A binder for this site must cover exposed hydrophobic side chains on a helix while accommodating the charges around them, most of them acidic, and the polar backbone of a nearby strand. The target is a nucleotidyltransferase domain-containing protein from Synergistales, and the starting design is a 63-residue helical minibinder. None of these binders has been made or assayed; all structures and outcomes are predictions.

Target sequence: MRMDHTKDFLLDIRKAVDAVLKSGLDIEAIYLFGSYAYGEPNEASDIDLYVVLSDDSKSQIRAIDAMEKIGMEIFKSDVYNVEILAGFADDFLSRTSLPTIEKTISDKGVVLYERSA

Starting binder: PPFSKKKLKELLKAEDYDKVVEYLSKAFGTDNKDEIIAELAKHMNKPSEIGAVLYLAKILKNQ

Predicted complex (target, then binder):
């Protein structure tokens, strides 16, 4: 059986989360979604992360600029096959009222990081 | 020297963007920053890499 894929996956997830946190962005949460969270991943599957940004940072950075900065940190980390989405907390919440990826993440995503209150 | 993602990552970790430009200029044969980014995008076209290329382009415009 291919148990080594599971070990590589967990290490890569940890590296990816660490890279996101090293970006210096104001992050409230990081969710794992897609096949690694609620599907059947294979060697071609991407690690899909959704980064929830604090609303306090809206005046300082756009979500697309945050995604680019995270992309640089992921590239530096030697983690491969990672897809990053980002959104501010109020946008994330509002999108869960529709049949969106955010709704699926809210219902089925795995919390990888959450800011302490 | 031919372009290497490994070498680029090393330079980016050091955040020495003058050396990044120098390295890429030699690897791609141009001193034009827009041409450097365009050529880099051909080598770093995976979804996980596109953000890095765009981030670097913004940094180089500010130098």
């Amino acid at each position: 059986m291919r148990m080594d894929h599971t070990k590589d996956f967990l290490l890569d997830i940890r590296k990816a989360v660490d890279a996101v946190l090293k970006s210096g962005l104001d992050i409230e949460a990081i969710y794992l979604f897609g096949s690694y969270a609620y599907g059947e991943p294979n060697e071609a599957s991407d690690i899909d992360l959704y980064v929830v940004l604090s609303d306090d940072s809206k005046s300082q950075i756009r979500a697309i600029d945050a995604m680019e900065k995270i992309g640089m940190e992921i590239f530096k980390s030697d983690v491969y096959n990672v897809e990053i989405l980002a959104g501010f907390a109020d946008d994330f919440l509002s999108r869960t009222s529709l049949p969106t990826i955010e709704k699926t993440i809210s219902d089925k995503g795995v919390v990888l990081y959450e800011r302490s209150a | 020297p031919p372009f290497s993602k490994k070498k680029l990552k090393e330079l980016l970790k050091a955040e020495d963007y003058d050396k990044v430009v120098e390295y890429l200029s030699k690897a791609f044969g141009t001193d034009n920053k827009d041409e450097i980014i365009a050529e880099l995008a051909k080598h770093m076209n995976k979804p996980s890499e596109i953000g890095a290329v765009l981030y670097l382009a913004k940094i180089l415009k500010n130098q």

At the start, binder residues K5, L8, K9, L12, M44 and A52 surround target F75, while binder L12, A52 and Y55 cover target M72. Binder K58 pairs with target D65 and E68. Each trial mutates the running best, and its mutations carry forward only if the variant ranks higher.

Trial 1 makes K9→R and P47→L, and the design ranks higher. In helix 1, K9 only rests against target F75. Arginine keeps that contact, hydrogen-bonds to the F75 backbone, lies against target K76 and forms a salt bridge with target D78. In helix 4, L47 makes less contact with target E83 than proline does. The guanidinium group, with its several donors, is the likelier source of the gain, though the mutations are not separated. Both are kept.

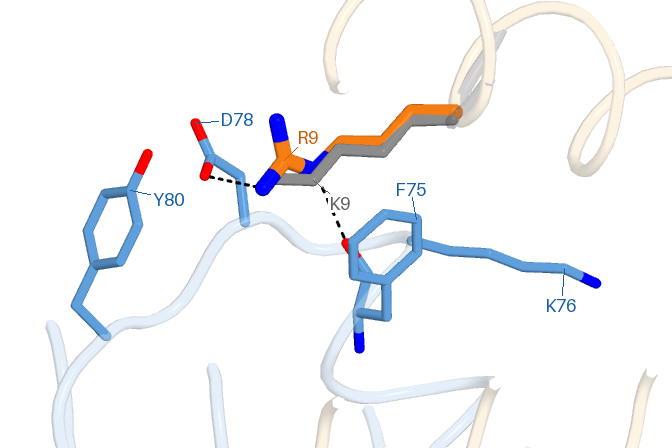
K9→R beside target F75, K76 and D78, with the old side chain gray, the new one orange and target residues blue. Each close-up shows one of several predicted models, with close polar atoms joined by dashes; the description keeps to bonds found in a majority of the models.

Trial 2 introduces K46→R and L54→M, and predicted binding is stronger. In the binder loop, arginine preserves lysine's hydrogen bond and packing with target N81 and adds a salt bridge to target D46. In helix 4, M54 lies against target E68 as leucine does. The added charge pair plausibly explains the improvement, and both mutations join the running best.

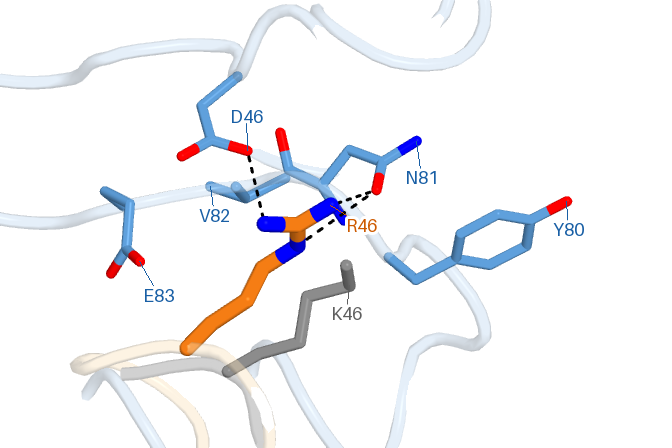
Binder K46→R with target D46, Y80 and N81.

Trial 3 combines S48→E and E49→D in helix 4, and ranks far lower. S48 hydrogen-bonds to the backbone of target V82 and, through its own backbone, to target E83. Glutamate instead meets target Y80 and N81, and binder R46 loses its salt bridge. Position 49 only grazes target F75 either way. A longer, acidic residue probably fits poorly against this strand.

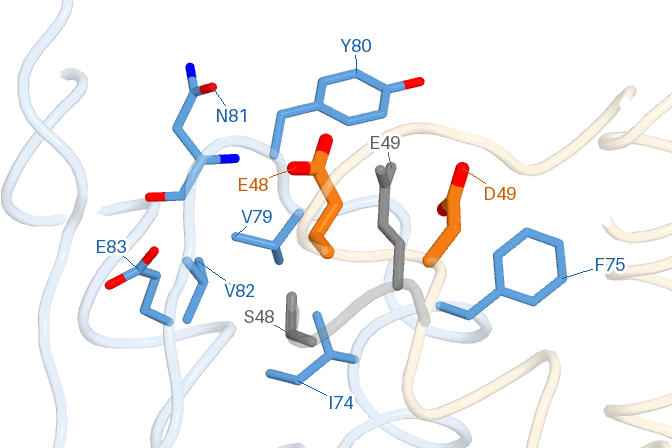
S48→E and E49→D near target F75, Y80, N81, V82 and E83.

In trial 4, L12→M and M44→E make the modelled interaction much weaker. Binder L12 touches target M72, F75 and K76, and loop residue M44 also touches F75. The variant cannot be placed reliably, so its contacts are unknown. Burying a carboxylate beside a phenyl ring is one likely cost.

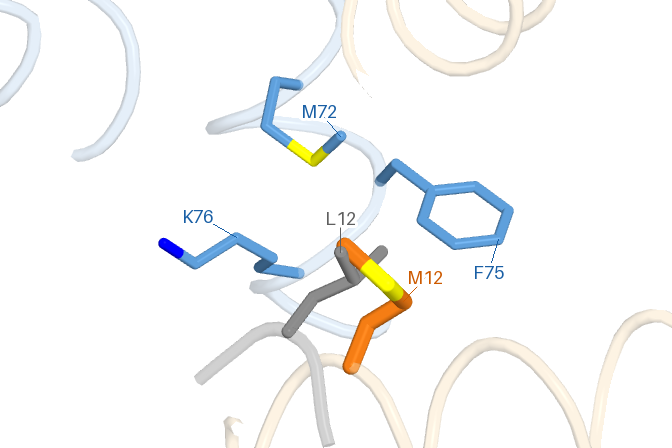
L12→M among target M72, F75 and K76.

Trial 5 pairs L12→V with G51→A, and the design ranks lower. The shorter valine retains target M72 and K76 but no longer reaches F75, which binder K5 also loses. In helix 4, A51 settles against target E68, while A52 and L56 gain packing with target G71 and M72, respectively. These additions apparently fail to repay the reduced coverage of F75.

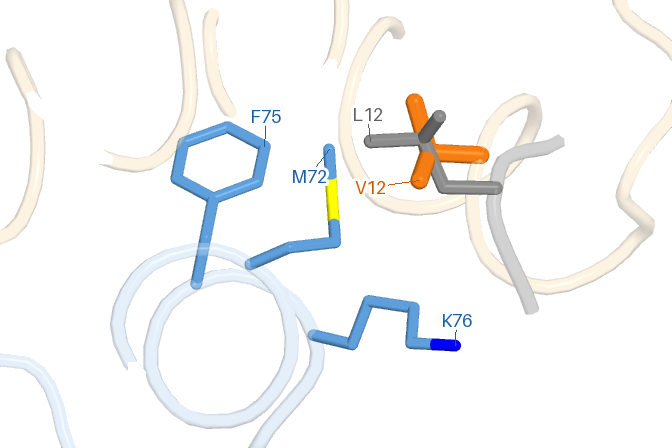
L12→V with target M72, F75 and K76.

Trial 6 tests L8→A and L47→Y; predicted binding is much weaker. In the running best, L8 contacts target F75 and the backbone of L47 hydrogen-bonds to target E83. No dependable complex emerges for the variant. Alanine may leave a gap beside the ring, or tyrosine may crowd the strand.

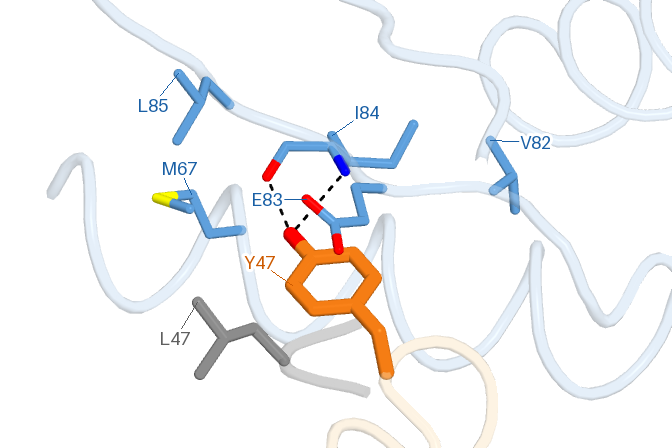
L47→Y near target M67, V82, E83 and L85.

With K13→Q and K58→A, trial 7 ranks far lower. Glutamine in helix 1 hydrogen-bonds to the backbone of target K76 but gives up lysine's salt bridge to target D78. Alanine in helix 4 loses the bridges to target D65 and E68. Losing these charge pairs seems to outweigh any relief of repulsion between binder K58 and target R62.

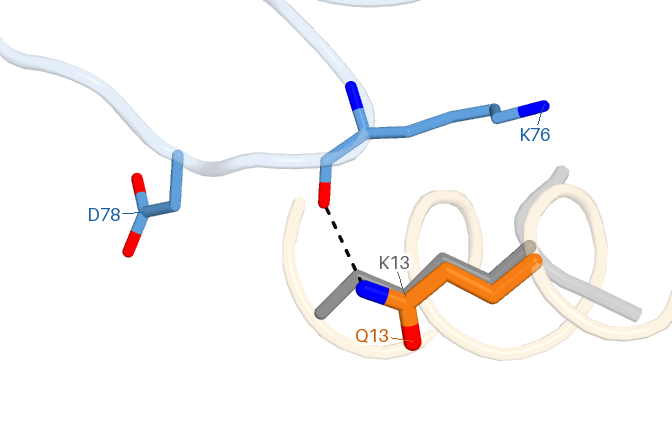
K13→Q beside target K76 and D78.

Trial 8 makes R9→P and R46→L, and the modelled interaction gets much weaker. The arginines pair with target D78 and D46, respectively, which neither replacement can do. Proline also lacks a backbone NH and may distort helix 1. These explanations rest on chemistry, since the variant's placement is uncertain.

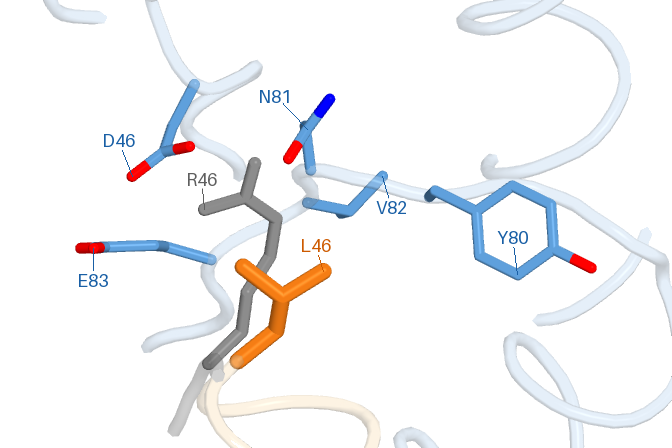
Binder R46→L with target D46, Y80 and N81.

Trial 9 brings A52→K and Y55→V into helix 4, and ranks far lower. A52 fits against target M72 and F75, while Y55 spans target E68, K69 and M72. The new contacts cannot be assigned with confidence. Lysine probably forces bulk and charge into a tight nonpolar space, and valine offers less surface than tyrosine.

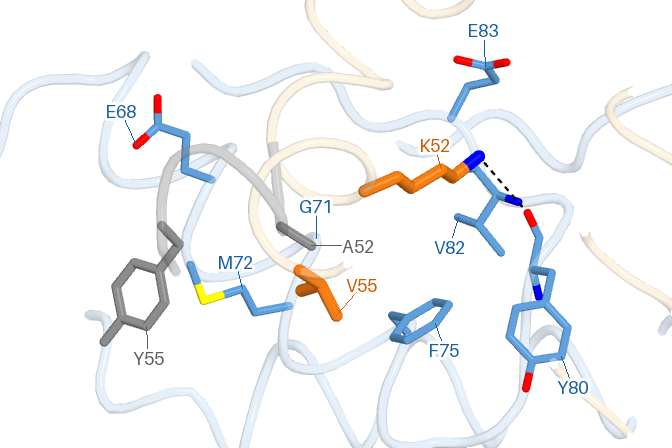
A52→K and Y55→V opposite target E68, G71, M72 and F75.

In trial 10, M44→Q and L56→I give much weaker predicted binding. Beforehand, M44 helps cover target F75 and L56 only brushes target M72; afterward, no arrangement is convincing. A polar amide may suit the ring less well than methionine does, and β-branched isoleucine may disturb helix 4.

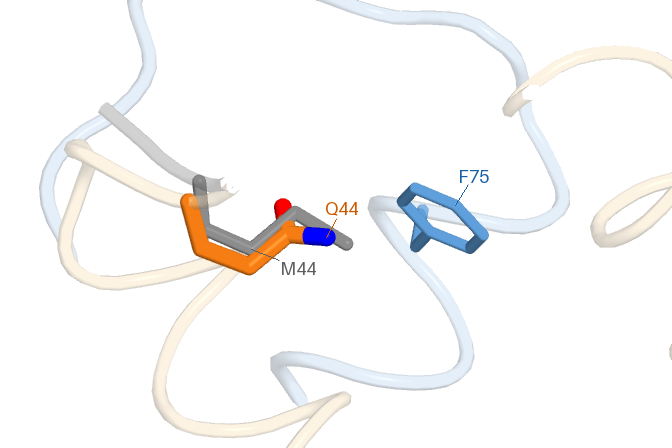
M44→Q next to target F75.

Trial 11 combines L47→E and Y55→K, and the design ranks far lower. Position 47 trades its backbone hydrogen bond to target E83 for a like-charge encounter with it. K55 keeps target M72 but loses E68 and K69. Despite some new packing elsewhere, the binder also loses the R46 salt bridge and the bond from S48 to target V82. Repulsion and loss of the aromatic ring may both contribute.

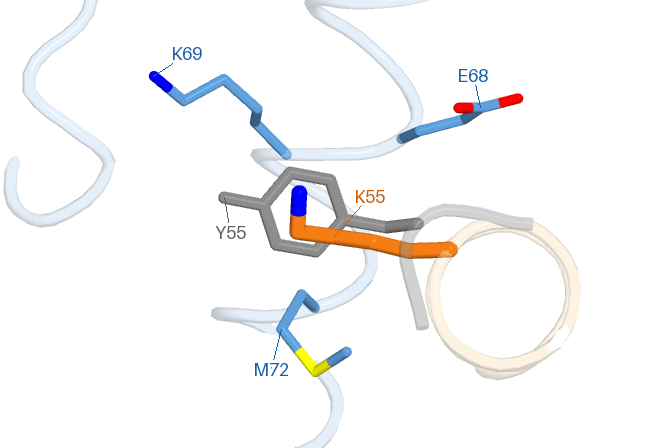
Y55→K against target E68, K69 and M72.

Trial 12 introduces K5→M and S48→D, and the modelled interaction weakens sharply. Methionine preserves lysine's contact with target F75. Aspartate touches target I74 but loses serine's hydrogen bonds to the strand, and binder R46 loses its salt bridge. The resemblance to trial 3 points toward position 48, without isolating it.

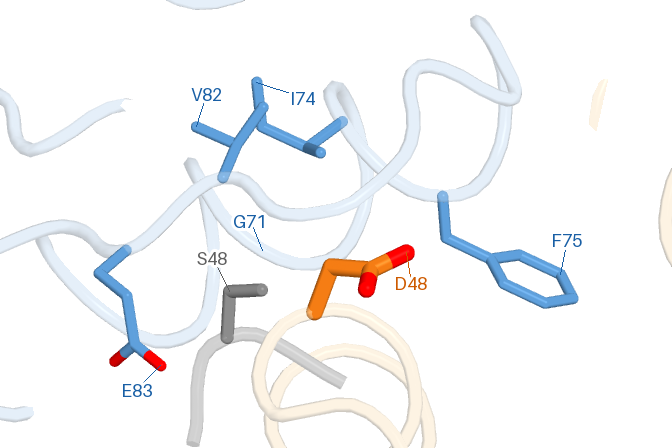
S48→D among target I74, F75, V82 and E83.

For trial 13, the mutations are L8→I and K13→E, and predicted binding is much weaker. Isoleucine still contacts target F75. Position 13 leaves target K76 and D78 for a salt bridge with target K22, while binder S48 loses its backbone bond to target E83. An acid may be repelled by D78, and a new salt bridge elsewhere need not compensate.

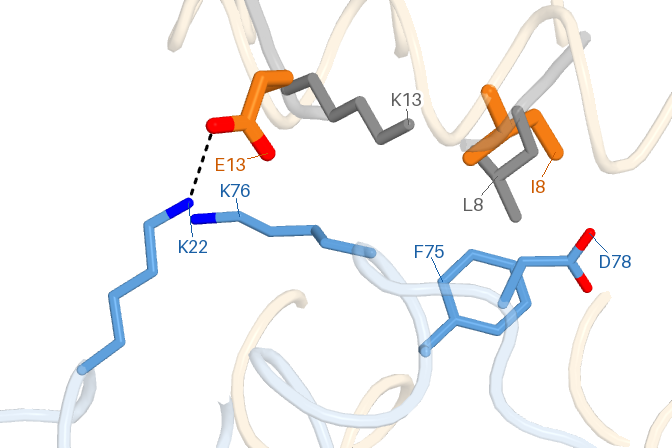
K13→E and L8→I with target K22, F75, K76 and D78.

Trial 14 makes L47→K and Y55→F, and ranks far lower. K47 forms a salt bridge with target E83 in place of the backbone hydrogen bond. F55, lacking the hydroxyl, keeps target K69 and M72 but loses E68. Binder R46 loses its salt bridge, and binder K13 its packing against target K76. The new charge pair may come at the price of a shifted interface.

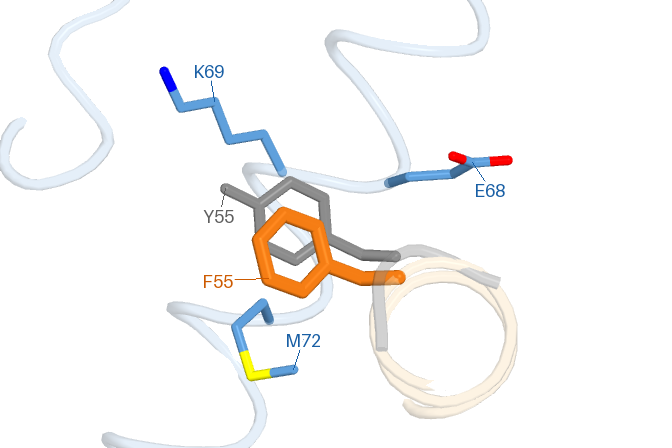
Y55→F beside target E68, K69 and M72.

Trial 15 tests L8→R and S48→V, and the modelled interaction gets much weaker. The variant has no trustworthy bound structure. Arginine puts a charge where leucine meets target F75, and valine lacks the hydroxyl that serine offers to the backbone of target V82. Either could be responsible.

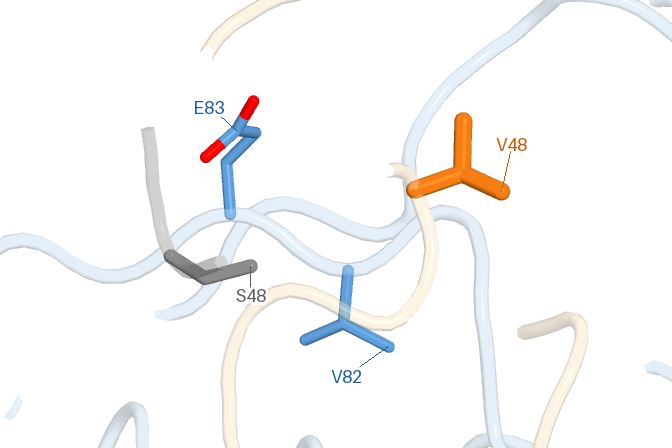
S48→V near target V82 and E83, with the variant overlaid on the earlier design's pose.

With S48→K and A52→L, trial 16 ranks far lower. The original small residues sit one helical turn apart, S48 against the target strand and A52 against target M72 and F75. The new contacts are unresolved, but enlarging both side chains plausibly holds helix 4 away from the surface, even though leucine is nonpolar.

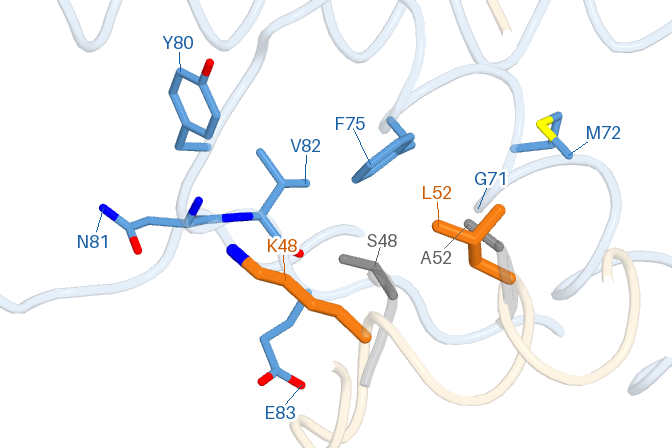
S48→K and A52→L facing target M72, F75, V82 and E83.

In trial 17, L56→E and K58→E leave predicted binding much weaker. L56 lies at the edge of target M72, and K58 bridges target D65 and E68. The variant finds no reliable placement. Glutamate at 58 would be expected to repel those acids, despite the nearby target R62, and a charge at 56 may unsettle the binder's own packing.

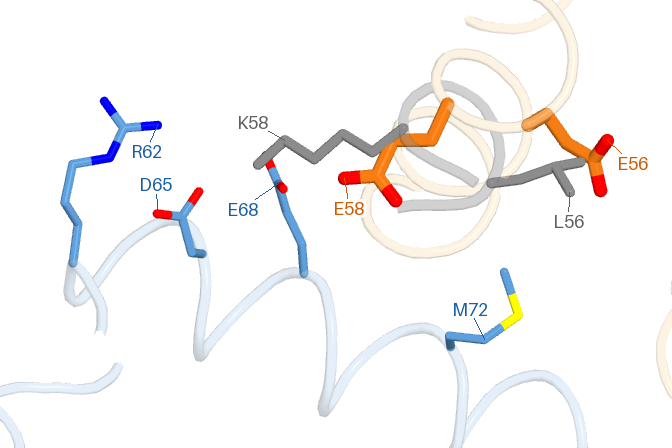
K58→E and L56→E with target R62, D65, E68 and M72.

Trial 18 pairs R9→N with A52→T, and the design ranks far lower. Asparagine retains the contacts with target F75 and hydrogen-bonds to target D78 and Y80, but the salt bridge is gone. T52 keeps F75 and loses target M72, while binder L12 loses its packing against M72, F75 and K76. The branched threonine may wedge this hydrophobic cluster open.

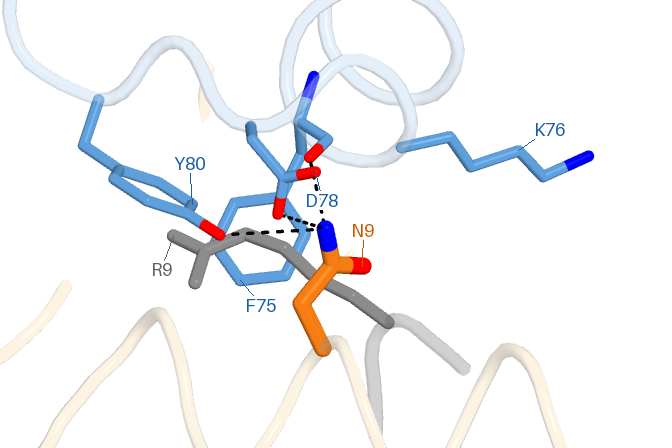
R9→N near target F75, K76, D78 and Y80.

Trial 19 combines S48→N and A52→K, and the modelled interaction is far weaker. Serine's bonds to the target strand and alanine's fit against target M72 and F75 give way to an uncertain complex. Crowding is again a reasonable inference, possibly compounded by burial of the lysine's charge.

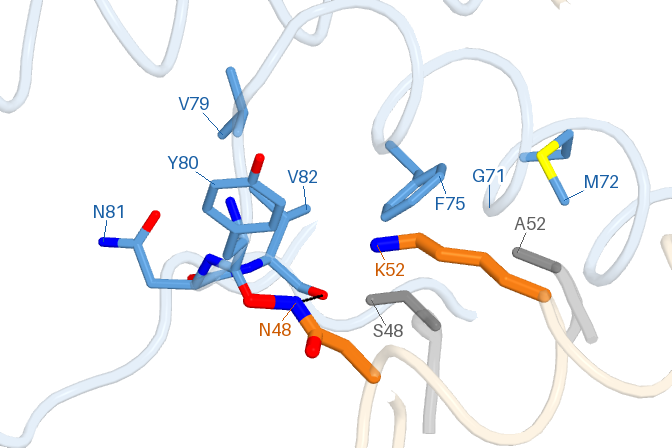
S48→N and A52→K opposite target M72, F75, N81 and V82.

The overall best is the design from trial 2, which carries K9→R, K46→R, P47→L and L54→M. It ranks far higher than the start, and its interface is predicted with confidence.

Final binder: PPFSKKKLRELLKAEDYDKVVEYLSKAFGTDNKDEIIAELAKHMNRLSEIGAVMYLAKILKNQ

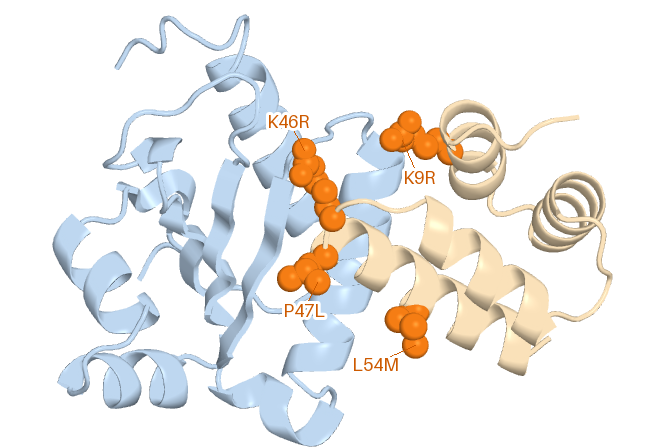
The final complex, with the target pale blue, the binder pale orange and the side chains that differ from the start as orange spheres.

The predictions favor a close-fitting nonpolar center over target F75 and M72, built from binder L8, L12, M44 and a small A52, with K5 alongside. Tyrosine at 55 and methionine at 54 extend the cover toward target E68. At the target strand, they favor a small serine at 48 and backbone hydrogen bonds from binder positions 47 and 48 to target E83.

Around this center, the favored side chains are positive: binder R9 and K13 for target D78, binder R46 for target D46, and binder K58 for target D65 and E68. Because every trial changes two residues, each single-position preference remains an inference. Together, the predictions argue against bulk at 48 or 52, shorter or more polar replacements in the nonpolar center, and neutralizing or reversing the charges that meet the target's acids.